The target was the Msr8528 protein from Mesorhizobium: METIMKAIVTKSFIGRRDDRAESETFAVGSEIDGELAESAVNQKNAEFAGKKQGGKGRKSDLSKLSRPDLEKLAAEQEIDVPEAATDADIVALLEAGK

The starting binder was an antibody Fv: VH: EVQLVESGGGLVQPGGSLRLSCAASGFSFDSKFMHWVRQAPGKGLEWVASIRLSSGDAYYADSVKGRFTISADTSKNTAYLQMNSLRAEDTAVYYCARREELPGGYNIYWGQGTLVTVSS VL: DIQMTQSPSSLSASVGDRVTITCRASQSLGFNVAWYQQKPGKAPKLLIYSTSKLASGVPSRFSGSRSGTDFTLTISSLQPEDFATYYCQQNLGPLWTFGQGTKVEIK

Backbone model:
Amino acid sequence: METIMKAIVTKSFIGRRDDRAESETFAVGSEIDGELAESAVNQKNAEFAGKKQGGKGRKSDLSKLSRPDLEKLAAEQEIDVPEAATDADIVALLEAGK
Amino acid sequence: EVQLVESGGGLVQPGGSLRLSCAASGFSFDSKFMHWVRQAPGKGLEWVASIRLSSGDAYYADSVKGRFTISADTSKNTAYLQMNSLRAEDTAVYYCARREELPGGYNIYWGQGTLVTVSS
Amino acid sequence: DIQMTQSPSSLSASVGDRVTITCRASQSLGFNVAWYQQKPGKAPKLLIYSTSKLASGVPSRFSGSRSGTDFTLTISSLQPEDFATYYCQQNLGPLWTFGQGTKVEIK
Repeated sequence: METIMKAIVTKSFIGRRDDRAESETFAVGSEIDGELAESAVNQKNAEFAGKKQGGKGRKSDLSKLSRPDLEKLAAEQEIDVPEAATDADIVALLEAGK
Repeated sequence: EVQLVESGGGLVQPGGSLRLSCAASGFSFDSKFMHWVRQAPGKGLEWVASIRLSSGDAYYADSVKGRFTISADTSKNTAYLQMNSLRAEDTAVYYCARREELPGGYNIYWGQGTLVTVSS
Repeated sequence: DIQMTQSPSSLSASVGDRVTITCRASQSLGFNVAWYQQKPGKAPKLLIYSTSKLASGVPSRFSGSRSGTDFTLTISSLQPEDFATYYCQQNLGPLWTFGQGTKVEIK
């Protein structure tokens, strides 16, 4: 599943949504996406918004990862893992912190 | 010393919009997330949103999903919270917070907060 | 959603008292719990992270522990500067939850 690029309008501008033929005015605070969002950010009329977690990757494969890879993932999620934790304990924490 | 500074708070009518900023400075280590936490007058702390700075992956509390959007500009060390469709219950001091790795552990640093008042 | 049920909501204590504040998590967190102190008009200050580790500069009279999903903050001998509100927090990943807070007042 692909993450949709989103932006928040910071300066009112006239533009066209990717799936429409006609132009419209985008007010400050409006949400826009796609090529319109990239264009508006490049023109300094918008800023990229945070992306929602949309991917359904192979997360069920956590039990197959090495201990160092499990520790790396936990660190990237800012999840503390004690040295005494088993690999299964780390997998459980990673799944709970989703 | 590290510093987080929120700005952009103010008085706004219900249904209105407001954009908050959180400028970070003085960090020795990159954190992976920036967080927004709010506190209504006389109430406890409520997590609002988080963003992974490297990927832009965002997470929201149910109370703000669909109305608030968190974003970041890593070239400016700044995170933003776009708040739309504001309600009276969104009235709060808004803090940003960031984990900083240190030798032997970590800390979680907080800004001083910016007040948002949603009132007719 | 992960819930953190903190108790008590307030307590009165004298200087020198031992104070205990608890949080119950709605699910297993491992050690991913932090404790904060907050004084009026100020931002929260981290006291304890990873259940039991003292943040830099925090006095040793503060300690944290866990039994299963029950987490405890203890102040072994209350000092005048410890009158404040305390919060527990789960920080298992990027979605945070705070307890309701405990106001510690002078008796």

The site comprised the target's helical residues A75, E76 and Q77, the loop residues E78, I79, D80 and P82, and L93, A96 and G97 on a later helix. It thus offered an acidic stretch beside a nonpolar patch. At the start, the CDRs covered this site, while the VH framework and part of CDR-H2 also touched a separate surface, including target I8 and E47 to K51.

All structures and outcomes here came from computation, not experiment. Binder residues are marked VH or VL and numbered sequentially along each chain. Each trial was compared with the reference, the best design up to that point.

## Trial 1: VH S31H

For VH S31H, the computed binding was essentially unaltered. This CDR-H1 serine only grazed target E78, and the histidine found no lasting partner. A few contacts appeared elsewhere, including a salt bridge from VH K32 to target E78, but the starting design remained the reference.

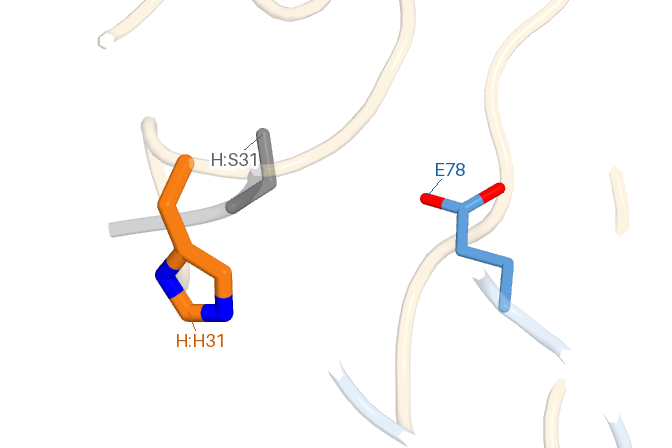
VH S31H near target E78, with the old side chain in gray, the new one in orange and the target in blue. These views use one predicted model apiece and draw its polar contacts as dashes; the text goes by what most predictions agree on, which may be fewer bonds.

## Trial 2: VH R52D

With VH R52D, the predicted interface was far worse than the reference's. The CDR-H2 arginine had hydrogen-bonded to target Q77 and the backbone of target E76. The variant could not be placed reliably, so its contacts were unknown. Aspartate cannot donate those bonds, and its negative charge was plausibly unwelcome beside E76.

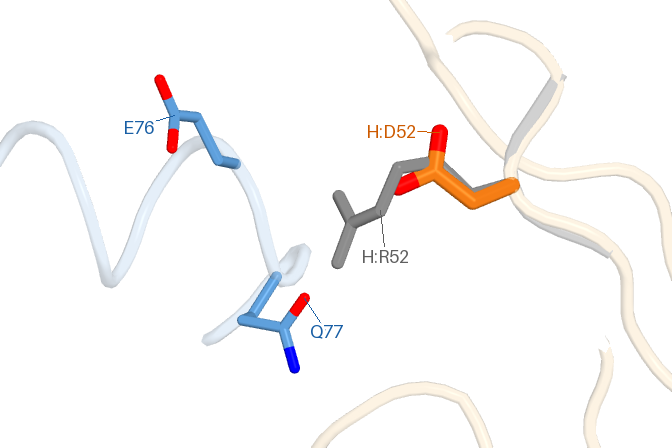
VH R52D laid onto the earlier pose, with target E76 and Q77.

## Trial 3: VL L29Y + G93Y

Relative to the reference, VL L29Y + G93Y was predicted to bind far worse. VL L29, in CDR-L1, had brushed target L93, and VL G93, in CDR-L3, had brushed target Q77 to I79. No dependable binding mode emerged. Two bulky rings may have crowded the interface, though neither was tested alone.

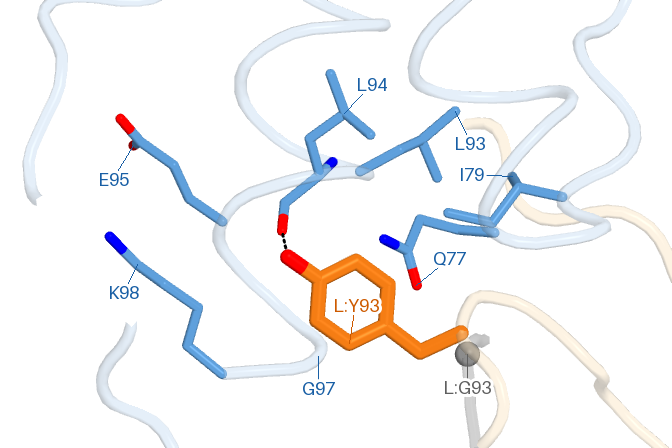
VL G93Y with target residues including Q77, I79, L93 and G97.

## Trial 4: VH F33M + A58S + R99I + Y106W

Introducing VH F33M + A58S + R99I + Y106W sharply lowered the predicted affinity. VH F33 had packed against target Q77 and E78, and VH A58 against target G50. In CDR-H3, VH R99 had formed a salt bridge with target D80, and VH Y106 a hydrogen bond to the same residue. The variant's position on the target was uncertain. Losing both the charge and the hydroxyl around D80 was a plausible cause, but the four effects could not be separated.

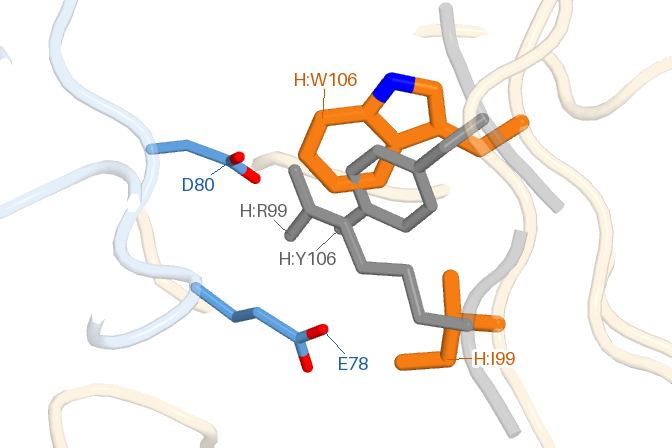
VH Y106W and R99I laid onto the earlier pose, with target E78 and D80.

## Trial 5: VL S50A

VL S50A gave no appreciable change in predicted binding. The CDR-L2 serine had hydrogen-bonded to target D80, whereas the alanine simply rested against it. That bond seemed dispensable, perhaps because D80 had other partners in VH R99 and Y106. The reference kept its serine.

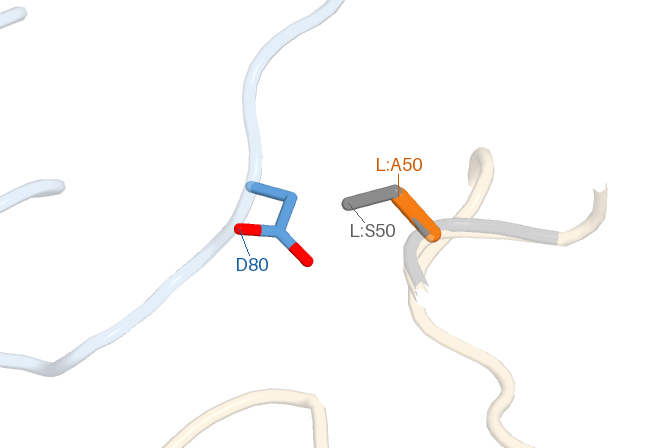
VL S50A beside target D80.

## Trial 6: VH R99E

For VH R99E, the computed binding was much weaker, and the model settled on no convincing complex. The arginine had lain against target E78 while pairing with target D80. Glutamate would remove that salt bridge and put a negative charge next to two carboxylates, a likely source of repulsion.

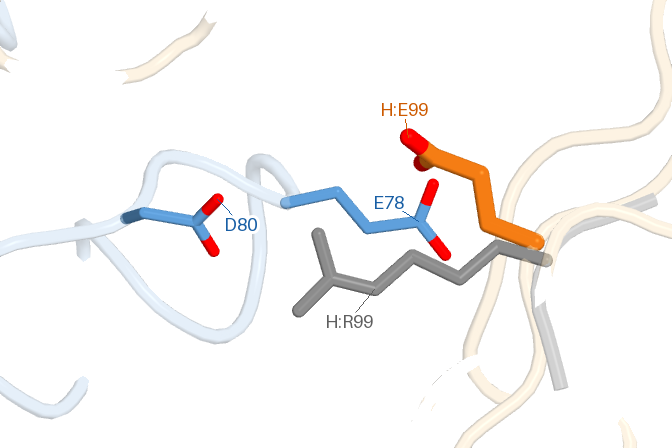
VH R99E laid onto the earlier pose, with target E78 and D80.

## Trial 7: VH E101K

With VH E101K, the predicted interface was better than the reference's. This CDR-H3 glutamate had sat close to the like charge of target E78. The lysine made no steady contact, but the binder shifted, and VH K32 and R52 both gained salt bridges to target E76. Away from the main site, a salt bridge to target E47 and backbone hydrogen bonds to target K51 disappeared. Relief of repulsion probably allowed a better fit to the acidic stretch. This variant became the reference.

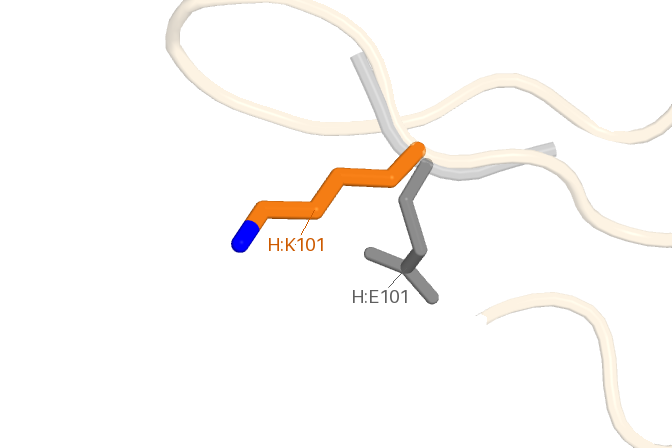
VH E101K, with the old binder laid onto the new pose and no target residue close enough to draw.

## Trial 8: VH R99F

Relative to the new reference, VH R99F was predicted to bind far worse. Besides packing on target E78 and pairing with target D80, the arginine now hydrogen-bonded to the E78 backbone. Phenylalanine offered bulk without charge or hydrogen-bond donors, and no trustworthy pose was found. Together with VH R99E, this suggested that the position needed arginine's polar interactions, and that avoiding a negative charge was not enough.

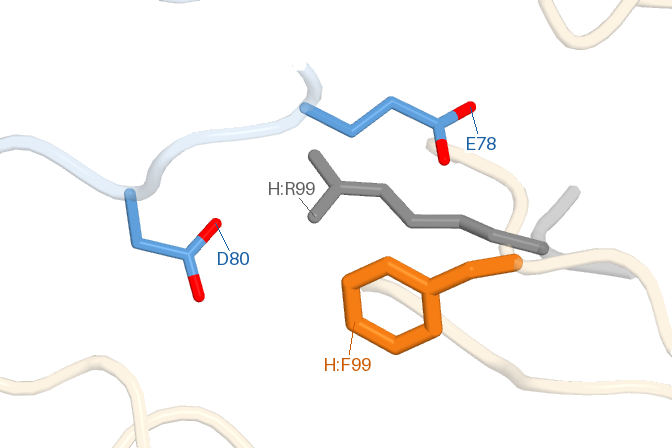
VH R99F laid onto the earlier pose, with target E78 and D80.

## Trial 9: VL P94F

Introducing VL P94F lowered the predicted affinity. Proline and phenylalanine alike made only glancing contact with target Q77 and G97, so the contacts did not explain the loss. Proline restricts the backbone and may have helped to shape CDR-L3.

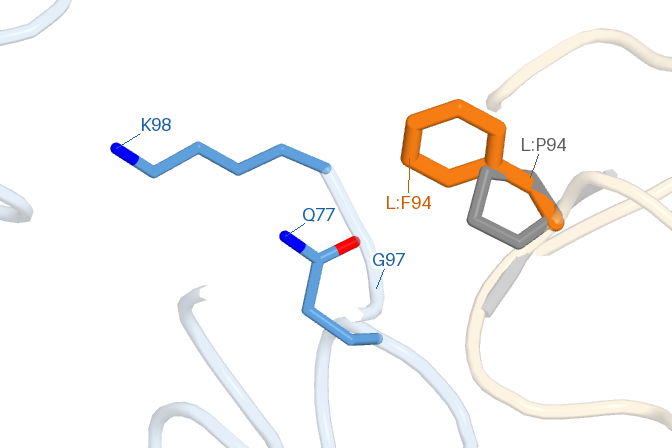
VL P94F, with the old binder laid onto the new pose, near target Q77, G97 and K98.

## Trial 10: VL F31Y

VL F31Y left predicted binding about the same. Either ring at this CDR-L1 position packed against target P82, a common pairing of aromatic and proline rings. The added hydroxyl gained no hydrogen bond to the target, and the reference was unchanged.

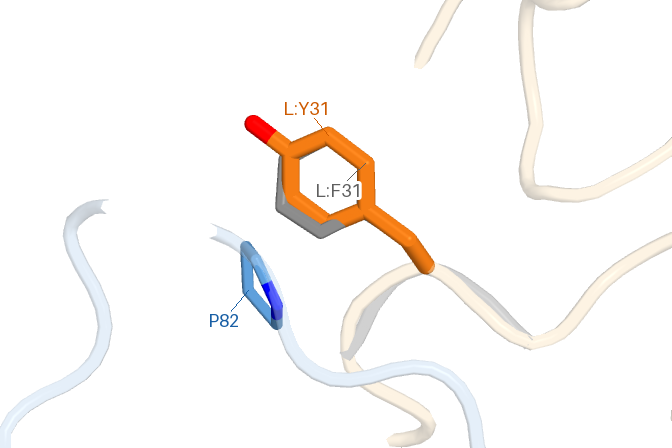
VL F31Y, with the old binder laid onto the new pose, against target P82.

## Trial 11: VL N32A

For VL N32A, the computed binding was weaker. The CDR-L1 asparagine had packed against target I79 and D80 and hydrogen-bonded to the D80 backbone. Alanine scarcely reached D80 and P82. VL L92 also lost its packing on target I79 and L93, although VL L95 gained contact with target G97. The asparagine therefore seemed both to hold the target loop and to help seat the nearby leucine.

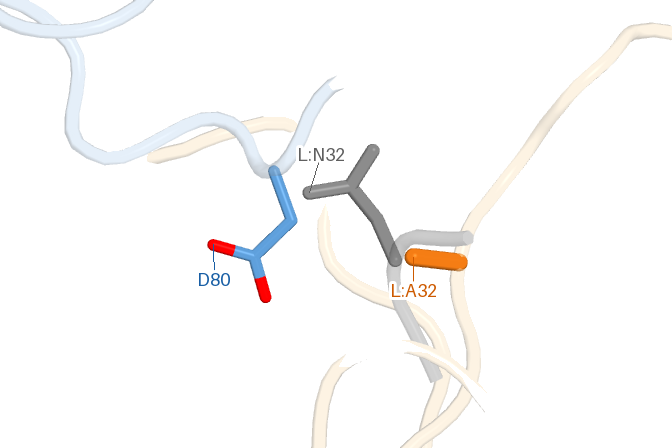
VL N32A, with the old binder laid onto the new pose, beside target D80.

## Trial 12: VL L92Y

With VL L92Y, the predicted interface was worse than the reference's. The CDR-L3 leucine had nestled against target I79, L93, A96 and G97. Tyrosine stopped packing on target L93 but kept the rest, and added hydrogen bonds to the backbones of target L93 and G97. VL N32 gained one to the target E78 backbone too. The extra bonds did not compensate, suggesting that a snug aliphatic fit mattered more on this nonpolar patch.

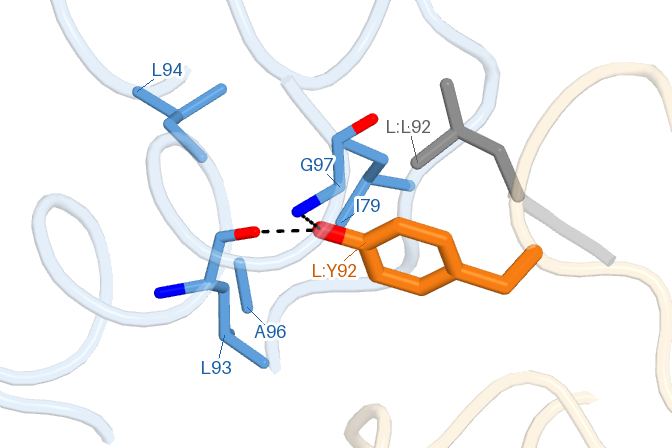
VL L92Y with target I79, L93, L94, A96 and G97.

## Trial 13: VL S52T + L95R

Relative to the reference, VL S52T + L95R was predicted to bind better. Neither serine nor threonine at VL 52, in CDR-L2, made steady target contact. In CDR-L3, the leucine had none either, and the arginine just brushed target K98. These contacts did not account for the gain. Extra positive charge may have suited the acidic site, but neither mutation was isolated. Both were carried forward in the new reference.

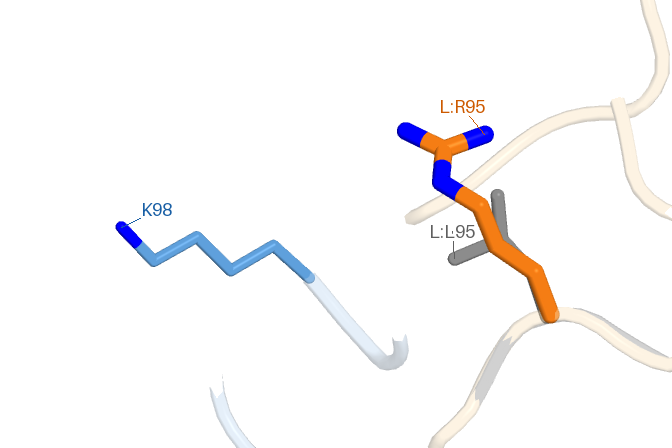
VL L95R near target K98.

## Trial 14: VH F29P + R52H + VL F31Y + T51A

Introducing VH F29P + R52H + VL F31Y + T51A raised the predicted affinity. At VH 52, arginine had formed a salt bridge and a backbone hydrogen bond with target E76, and a hydrogen bond with target Q77. Histidine instead packed against E76 and hydrogen-bonded to it, so a salt bridge here was apparently not essential. VL Y31 kept the packing on target P82, as in trial 10, where that mutation alone had been neutral. VH 29 and VL 51 had no lasting target contact before or after. No single mutation could be credited, and all four entered the reference.

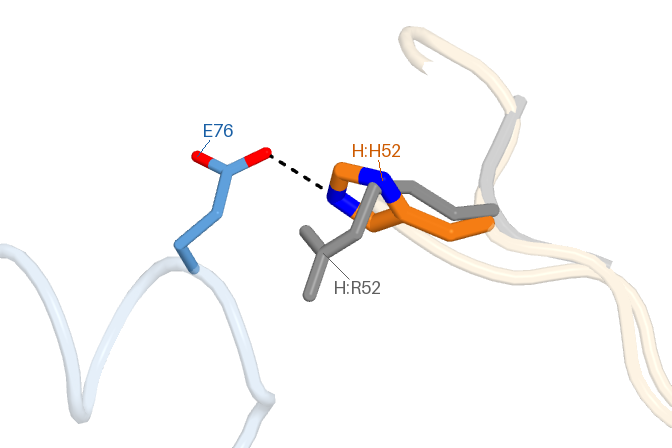
VH R52H, with the old binder laid onto the new pose, beside target E76.

## Trial 15: VH K32G + F33L + A58Y + VL L92Q

VH K32G + F33L + A58Y + VL L92Q made a far worse binder in the prediction, and the pose shifted. In CDR-H1, VH K32 had packed on target E76 and E78 and formed a salt bridge with E76, whereas glycine only skimmed E78. VH L33 retained the phenylalanine's packing on target Q77 and E78. VH H52 traded its contacts with the E76 side chain for a backbone hydrogen bond. VL Q92 still packed on target I79 and L93 and hydrogen-bonded to the latter's backbone, but lost target A96 and G97.

VH 58, previously without steady contact, now reached target G50 to G54 through packing and hydrogen bonds. Losses at the main site seemingly outweighed these peripheral gains, though no one mutation could be blamed.

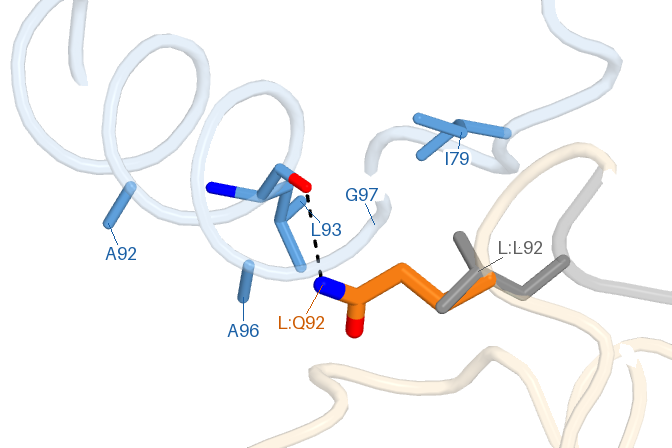
VL L92Q with target I79, A92, L93, A96 and G97.

## The final design

The best design overall came from trial 14: VH: EVQLVESGGGLVQPGGSLRLSCAASGFSPDSKFMHWVRQAPGKGLEWVASIHLSSGDAYYADSVKGRFTISADTSKNTAYLQMNSLRAEDTAVYYCARREKLPGGYNIYWGQGTLVTVSS VL: DIQMTQSPSSLSASVGDRVTITCRASQSLGYNVAWYQQKPGKAPKLLIYSATKLASGVPSRFSGSRSGTDFTLTISSLQPEDFATYYCQQNLGPRWTFGQGTKVEIK

It carried VH F29P + R52H + E101K and VL F31Y + T51A + S52T + L95R. It was predicted to bind far better than the starting design, through a confidently modelled interface that no longer included the VH framework contacts.

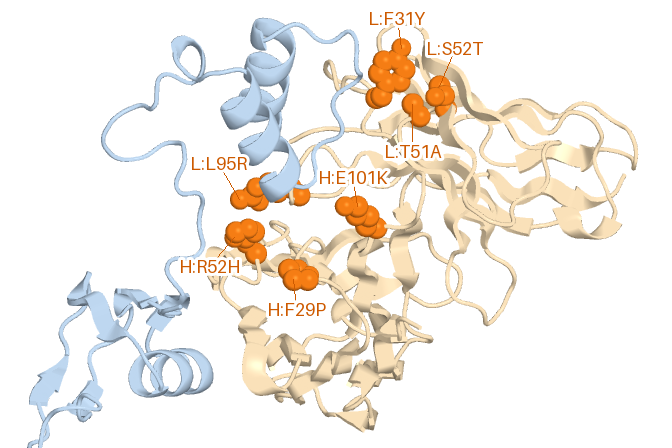
The final complex, with the target in pale blue, the binder in pale orange and the side chains that differ from the start as orange spheres.

The predictions favored positive charges and hydrogen-bond donors along the target's acidic stretch. Target D80 was held by an arginine at VH 99, which no tested replacement matched, by an asparagine at VL 32 bonding to its backbone, and by VH Y106. A small residue sufficed at VL 50. Target E76 was met by VH K32, H52 and S54, while VH F33 covered target Q77 and E78.

On the nonpolar side, the predictions favored leucine at VL 92 for target I79, L93, A96 and G97, and either phenylalanine or tyrosine at VL 31 for target P82. They argued against acidic residues at VH 52, 99 and 101, against bulky aromatics at VL 92 and 94, and against giving up contacts at the main site for new ones outside it.